# A Minibinder Against a Mycobacteriales Ig-like Domain Protein

Our target is an Ig-like domain-containing protein from Mycobacteriales: MRSLTKLAGAAFVGITAATMSIVGAGTASAVDYPAPVPVDPAAFLQGDVAYFSTGAANCSITPAGVVGCDLPGGEYLTQIPFAPVVYDVAIDVPWFPAHPTFGIGGPRGRAGSTPLGGSLSYGGATCYIGFKGSLNCSSMGHSFTVWTPYMTLS

We start from this 88-residue helical minibinder: MDFMEGMKKLAKEAGMSKEEIEKLERFFEKAVEKTPKSQLEKLGFSLDYMLQMVIAKFIKNGASEEKMKKAYEEFEKLKKEFLEKYSQ

Structure prediction before any mutation:
Amino acid sequence: MRSLTKLAGAAFVGITAATMSIVGAGTASAVDYPAPVPVDPAAFLQGDVAYFSTGAANCSITPAGVVGCDLPGGEYLTQIPFAPVVYDVAIDVPWFPAHPTFGIGGPRGRAGSTPLGGSLSYGGATCYIGFKGSLNCSSMGHSFTVWTPYMTLS
Amino acid sequence: MDFMEGMKKLAKEAGMSKEEIEKLERFFEKAVEKTPKSQLEKLGFSLDYMLQMVIAKFIKNGASEEKMKKAYEEFEKLKKEFLEKYSQ
């Protein structure tokens, strides 16, 4: 799990994120890391739905763990030989993989939502920003990765 | 049952128009044409994407989860049979 962000509401989490930091003895540099820092979902809630944005995606997570993202610039789906462009993605049921929704059901996120800089867990889903700025979401045994201009589904 | 015959049945159940079904069939033809036999996994994913298009239509038309889950189960049988024959 990789993400760097603040730990709002850390009291509820009870676990201080691993810090990269500094420390003391001499200059043993913080282990640079890469593990995403948990964020407090409360900072992302609009009602009972968590909304967040990245440079490539506007996303939501419901209390039931439904994850959806709009991908307004499009992402090439390289798992198909001619790499069609995909403009949205969801994980919505456990019996079906992460998949595009082809615009059905309306927007999956809200442009300009709170930026995701760490690991957000809500409703049993987790989304985080990976080492090279990738967006990684999982829920219900399924996942997707957005690493512009590419994405993968499972 | 032939893969595309079975997929067209599912697409009709989802309420796809004749034009939408023709588009689905052209996608299938392109996926088969563009996928070398050594890349069976990519062909399998292309077939999964076809089901994703059908499921989106089921959702648009208000299909129950049970109906969509049944369609997925039928699709998995069609896919398995097709890929086994394709890989010979």
């Amino acid at each position: 799990m990789r993400s760097l962000t603040k730990l709002a509401g850390a009291a509820f989490v009870g676990i201080t994120a691993a810090t990269m930091s500094i420390v003391g003895a001499g200059t043993a540099s913080a282990v640079d890391y890469p593990a995403p820092v948990p964020v407090d979902p409360a900072a992302f809630l609009q009602g009972d739905v968590a909304y967040f944005s990245t440079g490539a995606a506007n996303c939501s997570i419901t209390p039931a763990g439904v994850v959806g993202c709009d991908l307004p610039g499009g992402e090439y789906l390289t798992q198909i030989p001619f790499a069609p462009v995909v403009y949205d993605v969801a994980i919505d049921v456990p019996w079906f993989p992460a998949h595009p929704t082809f615009g059905i059901g309306g927007p999956r996120g809200r442009a300009g939502s709170t930026p995701l800089g760490g690991s957000l867990s809500y409703g049993g889903a987790t989304c985080y920003i990976g080492f090279k700025g990738s967006l990684n979401c999982s829920s219900m045994g399924h996942s997707f990765t957005v690493w512009t201009p590419y994405m993968t589904l499972s | 049952m032939d893969f595309m015959e079975g997929m067209k049945k599912l697409a009709k159940e989802a309420g796809m128009s004749k034009e939408e079904i023709e588009k689905l069939e052209r996608f299938f033809e392109k996926a088969v044409e563009k996928t070398p036999k050594s890349q069976l996994e990519k062909l399998g994913f292309s077939l999964d994407y076809m089901l994703q298009m059908v499921i989106a239509k089921f959702i648009k038309n208000g299909a129950s989860e049970e109906k969509m889950k049944k369609a997925y189960e039928e699709f998995e049988k069609l896919k398995k049979e097709f890929l086994e024959k394709y890989s010979q």

The site is mostly loops, rich in hydrophobic side chains. Binder helix 2 lies against target Ile80 and Phe82. Helix 3 stretches across target Leu77, Phe96, Phe102 and Ile104, and helix 4 meets target Trp95. The structures and effects we discuss all come from prediction, not measurement, and real binding may differ.

## Around target Pro81 and Phe82

We begin with T35I, in the binder loop after helix 2, and predicted affinity is lower. Threonine and isoleucine both rest on target Pro81, and binder Tyr49 even picks up target Pro84, so the contacts don't explain the loss. The starting design remains the current lead, which changes only when a variant improves on it.

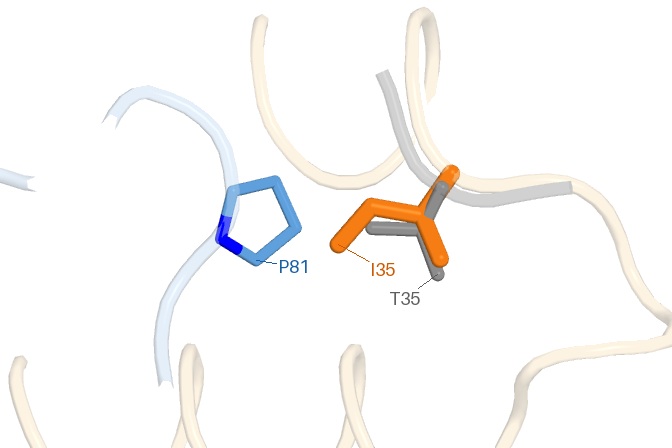
T35I beside target Pro81, with the old side chain in gray, the new one in orange and target residues in blue. The close-ups each come from a single predicted structure, whose polar contacts are dashed; the discussion ignores those that don't recur across predictions.

K30F, on helix 2, gives a large predicted loss. The ring touches target Phe82, as the lysine does, but the binder shifts, and its Phe45 loses target Leu77, Ile80 and Leu153. The cost probably arises there, away from the substitution itself.

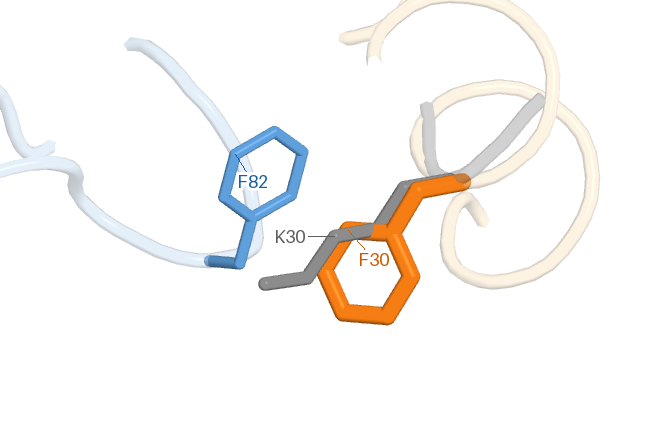
K30F with target Phe82.

## Along binder helix 3

With K57V, computed binding is essentially unchanged. The lysine only grazes target Ile104, and valine makes no lasting contact. Binder Ala56 also slips off target Phe102, apparently at little cost. We keep the lysine.

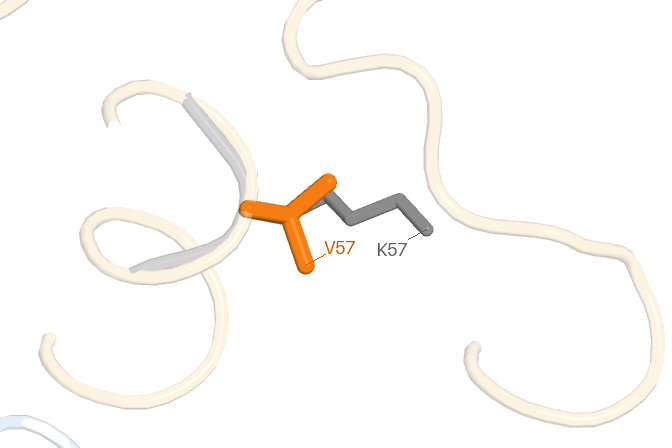
K57V, with no target residue near enough to be drawn.

The F45E variant is expected to be a weaker binder. Phenylalanine sits among target Leu77, Gln79, Ile80 and Leu153, whereas glutamate keeps only Gln79, and binder Lys42 leaves target Pro81. A carboxylate seems a poor match for this greasy patch.

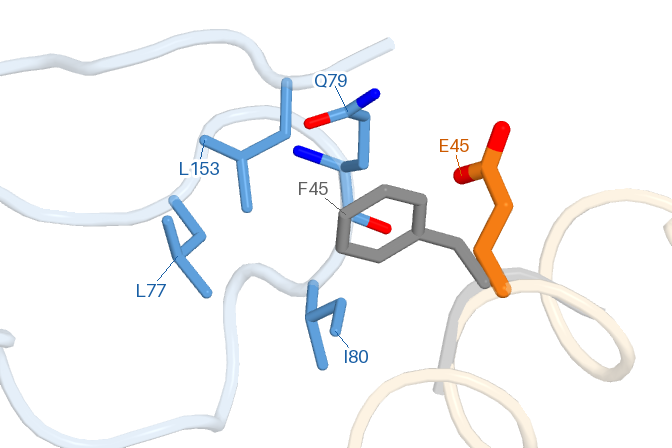
F45E among target Leu77, Gln79, Ile80 and Leu153.

Now take F45Q, with a neutral amide: computed binding goes down sharply. The same contacts disappear, and new ones, from binder Ala31 to target Phe82 and binder Tyr49 to target Ala83, fail to compensate. So charge alone cannot be the trouble. Both polar variants probably suffer from losing the ring's hydrophobic surface, and Phe45 stays.

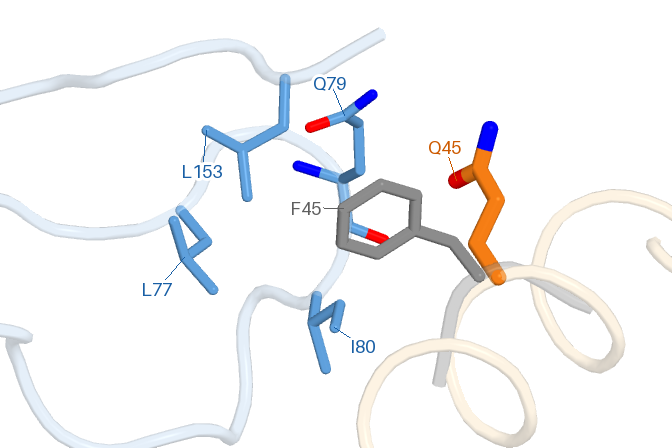
F45Q among target Leu77, Gln79, Ile80 and Leu153.

## The target loop from Asp92 to Ile104

D48T, also on helix 3, brings a predicted gain. Aspartate has no stable partner on the target, while threonine reaches target Phe96, although binder Met68 loses target Trp95. Trading a negative charge for a small neutral side chain with a methyl group plausibly suits an aromatic neighbor. This variant becomes the current lead.

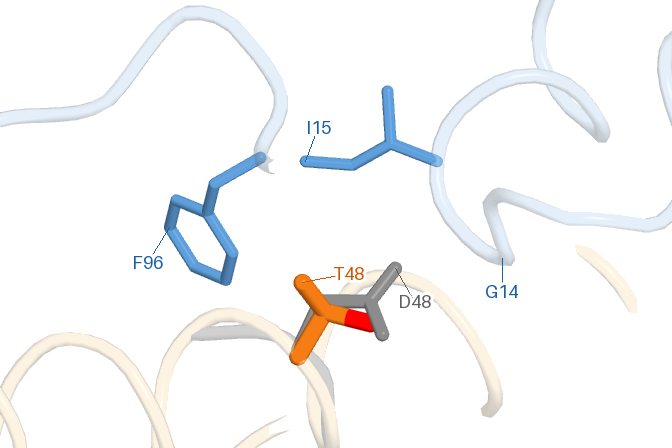
D48T with target Gly14, Ile15 and Phe96.

Next comes M53L, midway along the helix, and predicted affinity is much lower. Either residue touches target Phe102, but with leucine the binder repositions. Its Phe45 loses target Leu77, its Thr48 loses target Phe96, and its Lys42 drops a hydrogen bond to the backbone of target Thr78, while its Tyr72 gains target Pro97. Branched leucine may fit less easily than flexible methionine, which we keep.

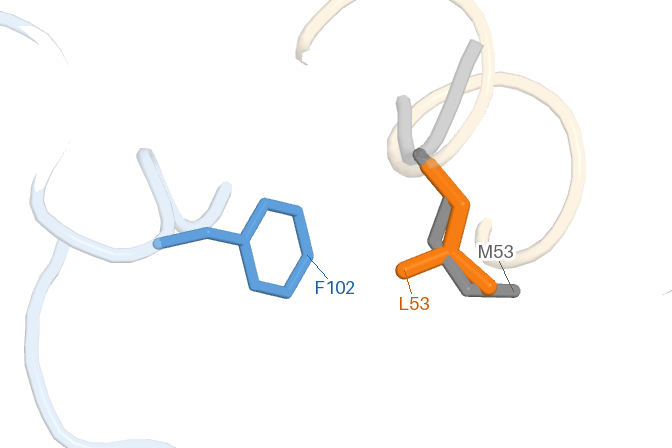
M53L against target Phe102.

Farther along helix 3, I59K makes computed binding go up. Isoleucine leans on target Ile104; lysine instead forms a salt bridge with target Asp92 and a hydrogen bond to target His99. Binder Met68 regains target Trp95, though binder Lys42 loses its bond to target Thr78. The likely benefit is a long side chain delivering positive charge to polar partners. The current lead now carries D48T and I59K.

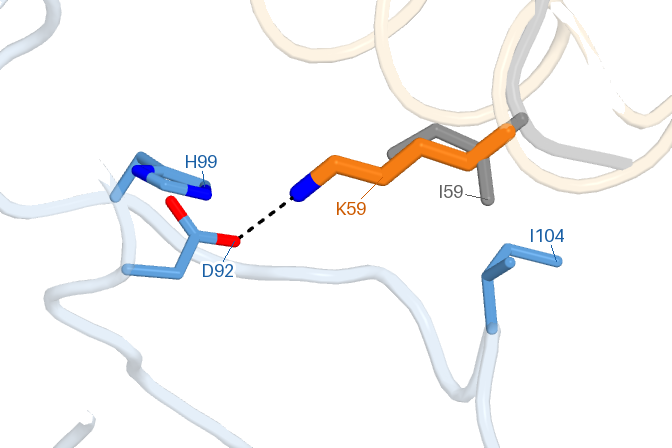
I59K with target Asp92, His99 and Ile104.

Back at binder position 53, M53F produces a predicted loss. The ring meets target Phe102 just as methionine does, so the contacts offer no explanation. Rigid bulk may be awkward here, even beside another aromatic ring. Methionine stays.

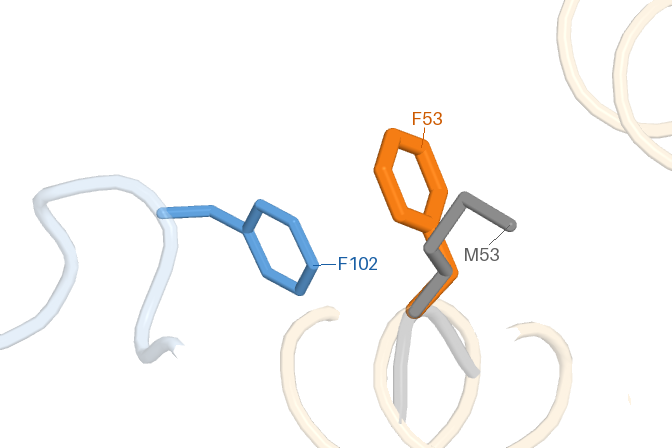
M53F against target Phe102.

Next door we try Q52S, and predicted affinity is higher. Glutamine touches target Phe96, His99 and Phe102, while serine touches only Phe96. Perhaps glutamine's polar amide sits uncomfortably among those rings, so that removing it is worth the lost contact. Q52S joins the current lead.

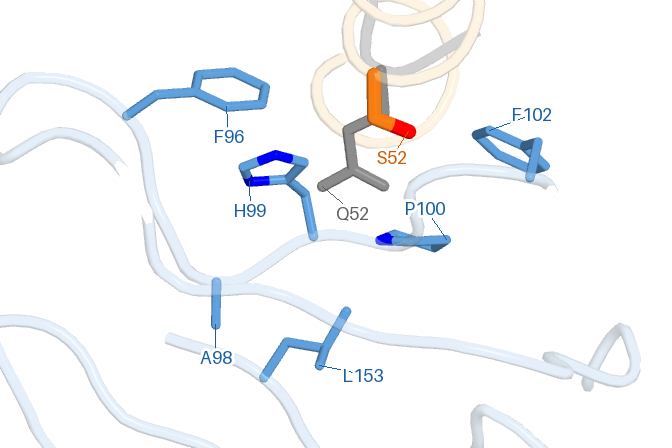
Q52S with nearby target residues, including Phe96, His99 and Phe102.

K60V, toward the end of helix 3, leaves predicted affinity about level. Both side chains lie against target Ile104, suggesting that lysine's hydrocarbon stem already does what valine can. The substitution is not carried forward.

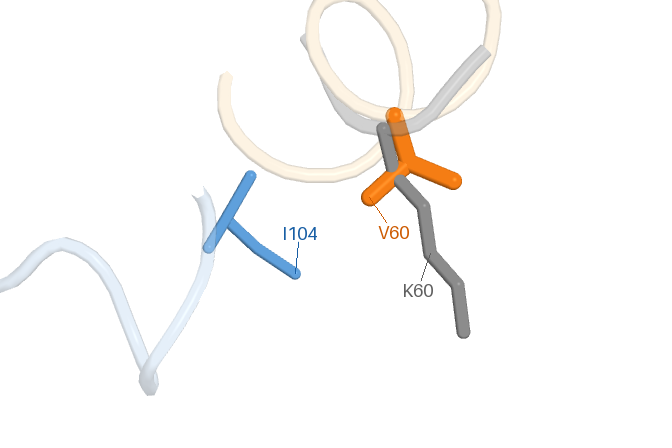
K60V beside target Ile104.

## The target's rings: Phe82, Phe96 and Phe102

On helix 2, K30Y yields no clear predicted gain or loss. Tyrosine takes over lysine's contact with target Phe82, and the binder shifts. Unlike in K30F, however, binder Phe45 keeps its partners, which may explain the difference, although the current lead has also changed since then. Lys30 stays.

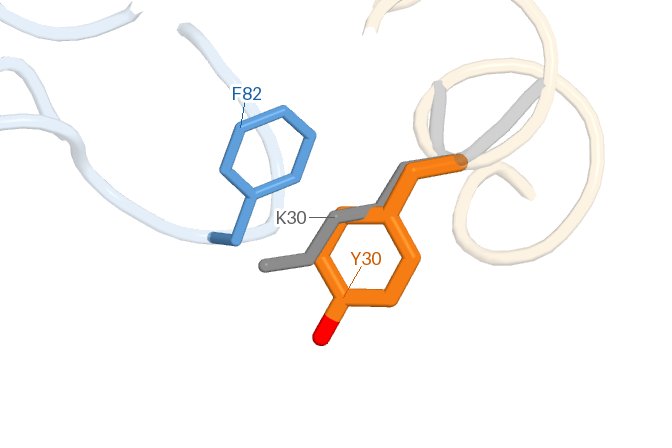
K30Y with target Phe82.

With S52F, on helix 3, computed binding holds steady. Serine meets only target Phe96, and the ring adds target Pro97, His99, Pro100 and Phe102. Binder Ser46, Ile55 and Ala56 also gain contacts, but binder Thr48, Tyr49 and Glu65 lose target Phe96, Pro100 and Val93, respectively. These changes may cancel. We keep serine, noting that size alone is unlikely to be glutamine's drawback here.

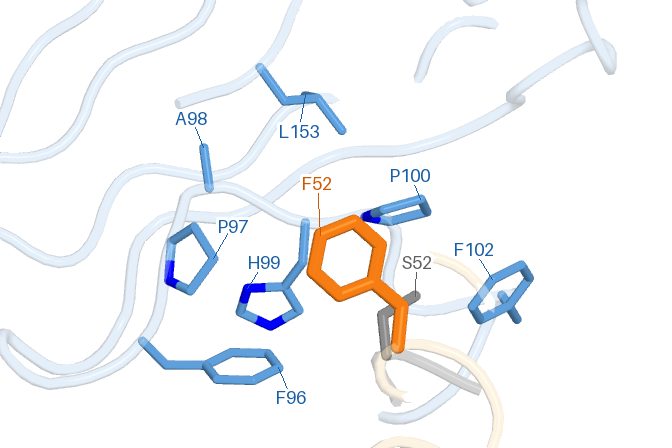
S52F with surrounding target residues, including Phe96, Pro97, His99, Pro100 and Phe102.

The K30R variant is expected to bind about as well as the current lead. Arginine, like lysine, offers a long, positively charged side chain that runs alongside target Phe82. That similarity probably accounts for the result, and we leave lysine in place.

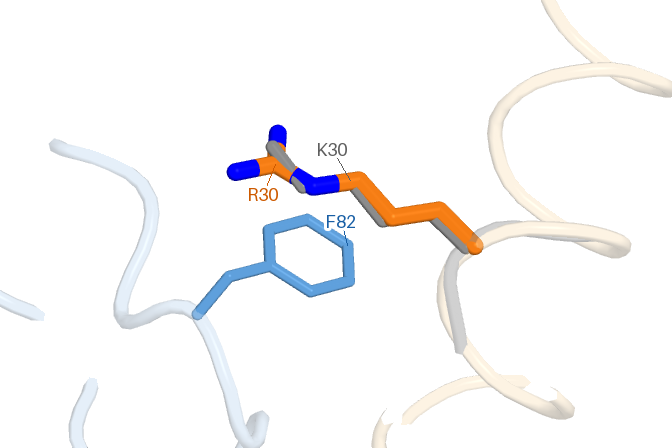
K30R with target Phe82.

For M53A, on helix 3, predicted affinity hardly moves. Even alanine reaches target Phe102, and binder Ser46 gains target Ile80. Methionine's length therefore seems dispensable, at least alongside Ser52, which suggests that leucine and phenylalanine suffer from their shapes. The current lead keeps Met53.

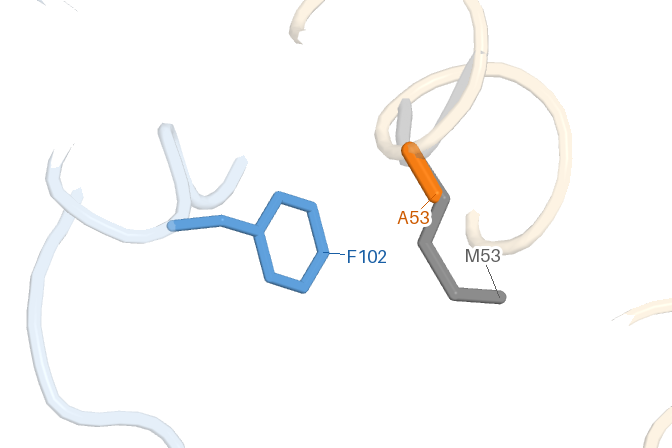
M53A against target Phe102.

## The whole interface

The best design combines D48T, Q52S and I59K, for a large predicted gain over the start and a confidently modelled interface. Here is its sequence: MDFMEGMKKLAKEAGMSKEEIEKLERFFEKAVEKTPKSQLEKLGFSLTYMLSMVIAKFKKNGASEEKMKKAYEEFEKLKKEFLEKYSQ

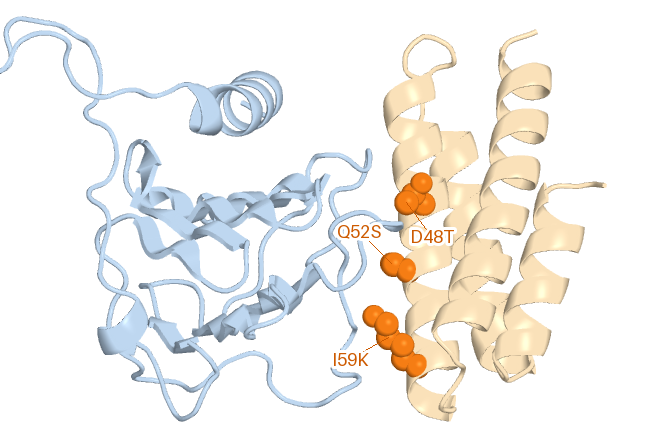
The final complex, with the target in pale blue, the binder in pale orange, and the D48T, Q52S and I59K side chains as orange spheres.

So what does this target want from a binder? The predictions favor a hydrophobic face on helix 3, with Phe45 filling the patch around target Leu77, Ile80 and Leu153. Binder Phe27 and Tyr49 also cover target Ile80, and binder Glu65, Met68, Lys69 and Tyr72 surround target Trp95, though no variant tests those positions.

Near target Phe96, the predictions prefer threonine to aspartate at binder position 48, and serine to glutamine at 52, where phenylalanine does about as well as serine. At 59 they favor a lysine that reaches target Asp92 and His99, and at 53 something flexible or small, such as methionine or alanine. Position 30 accepts lysine, arginine or tyrosine, while valine at 57 or 60 offers no advantage.

They argue against polar replacements at 45, leucine or phenylalanine at 53, phenylalanine at 30 and isoleucine at 35. Even on this oily site, extra hydrophobic bulk is no reliable route to higher predicted affinity: each side chain has to suit its own neighbors without dislodging the rest of the interface.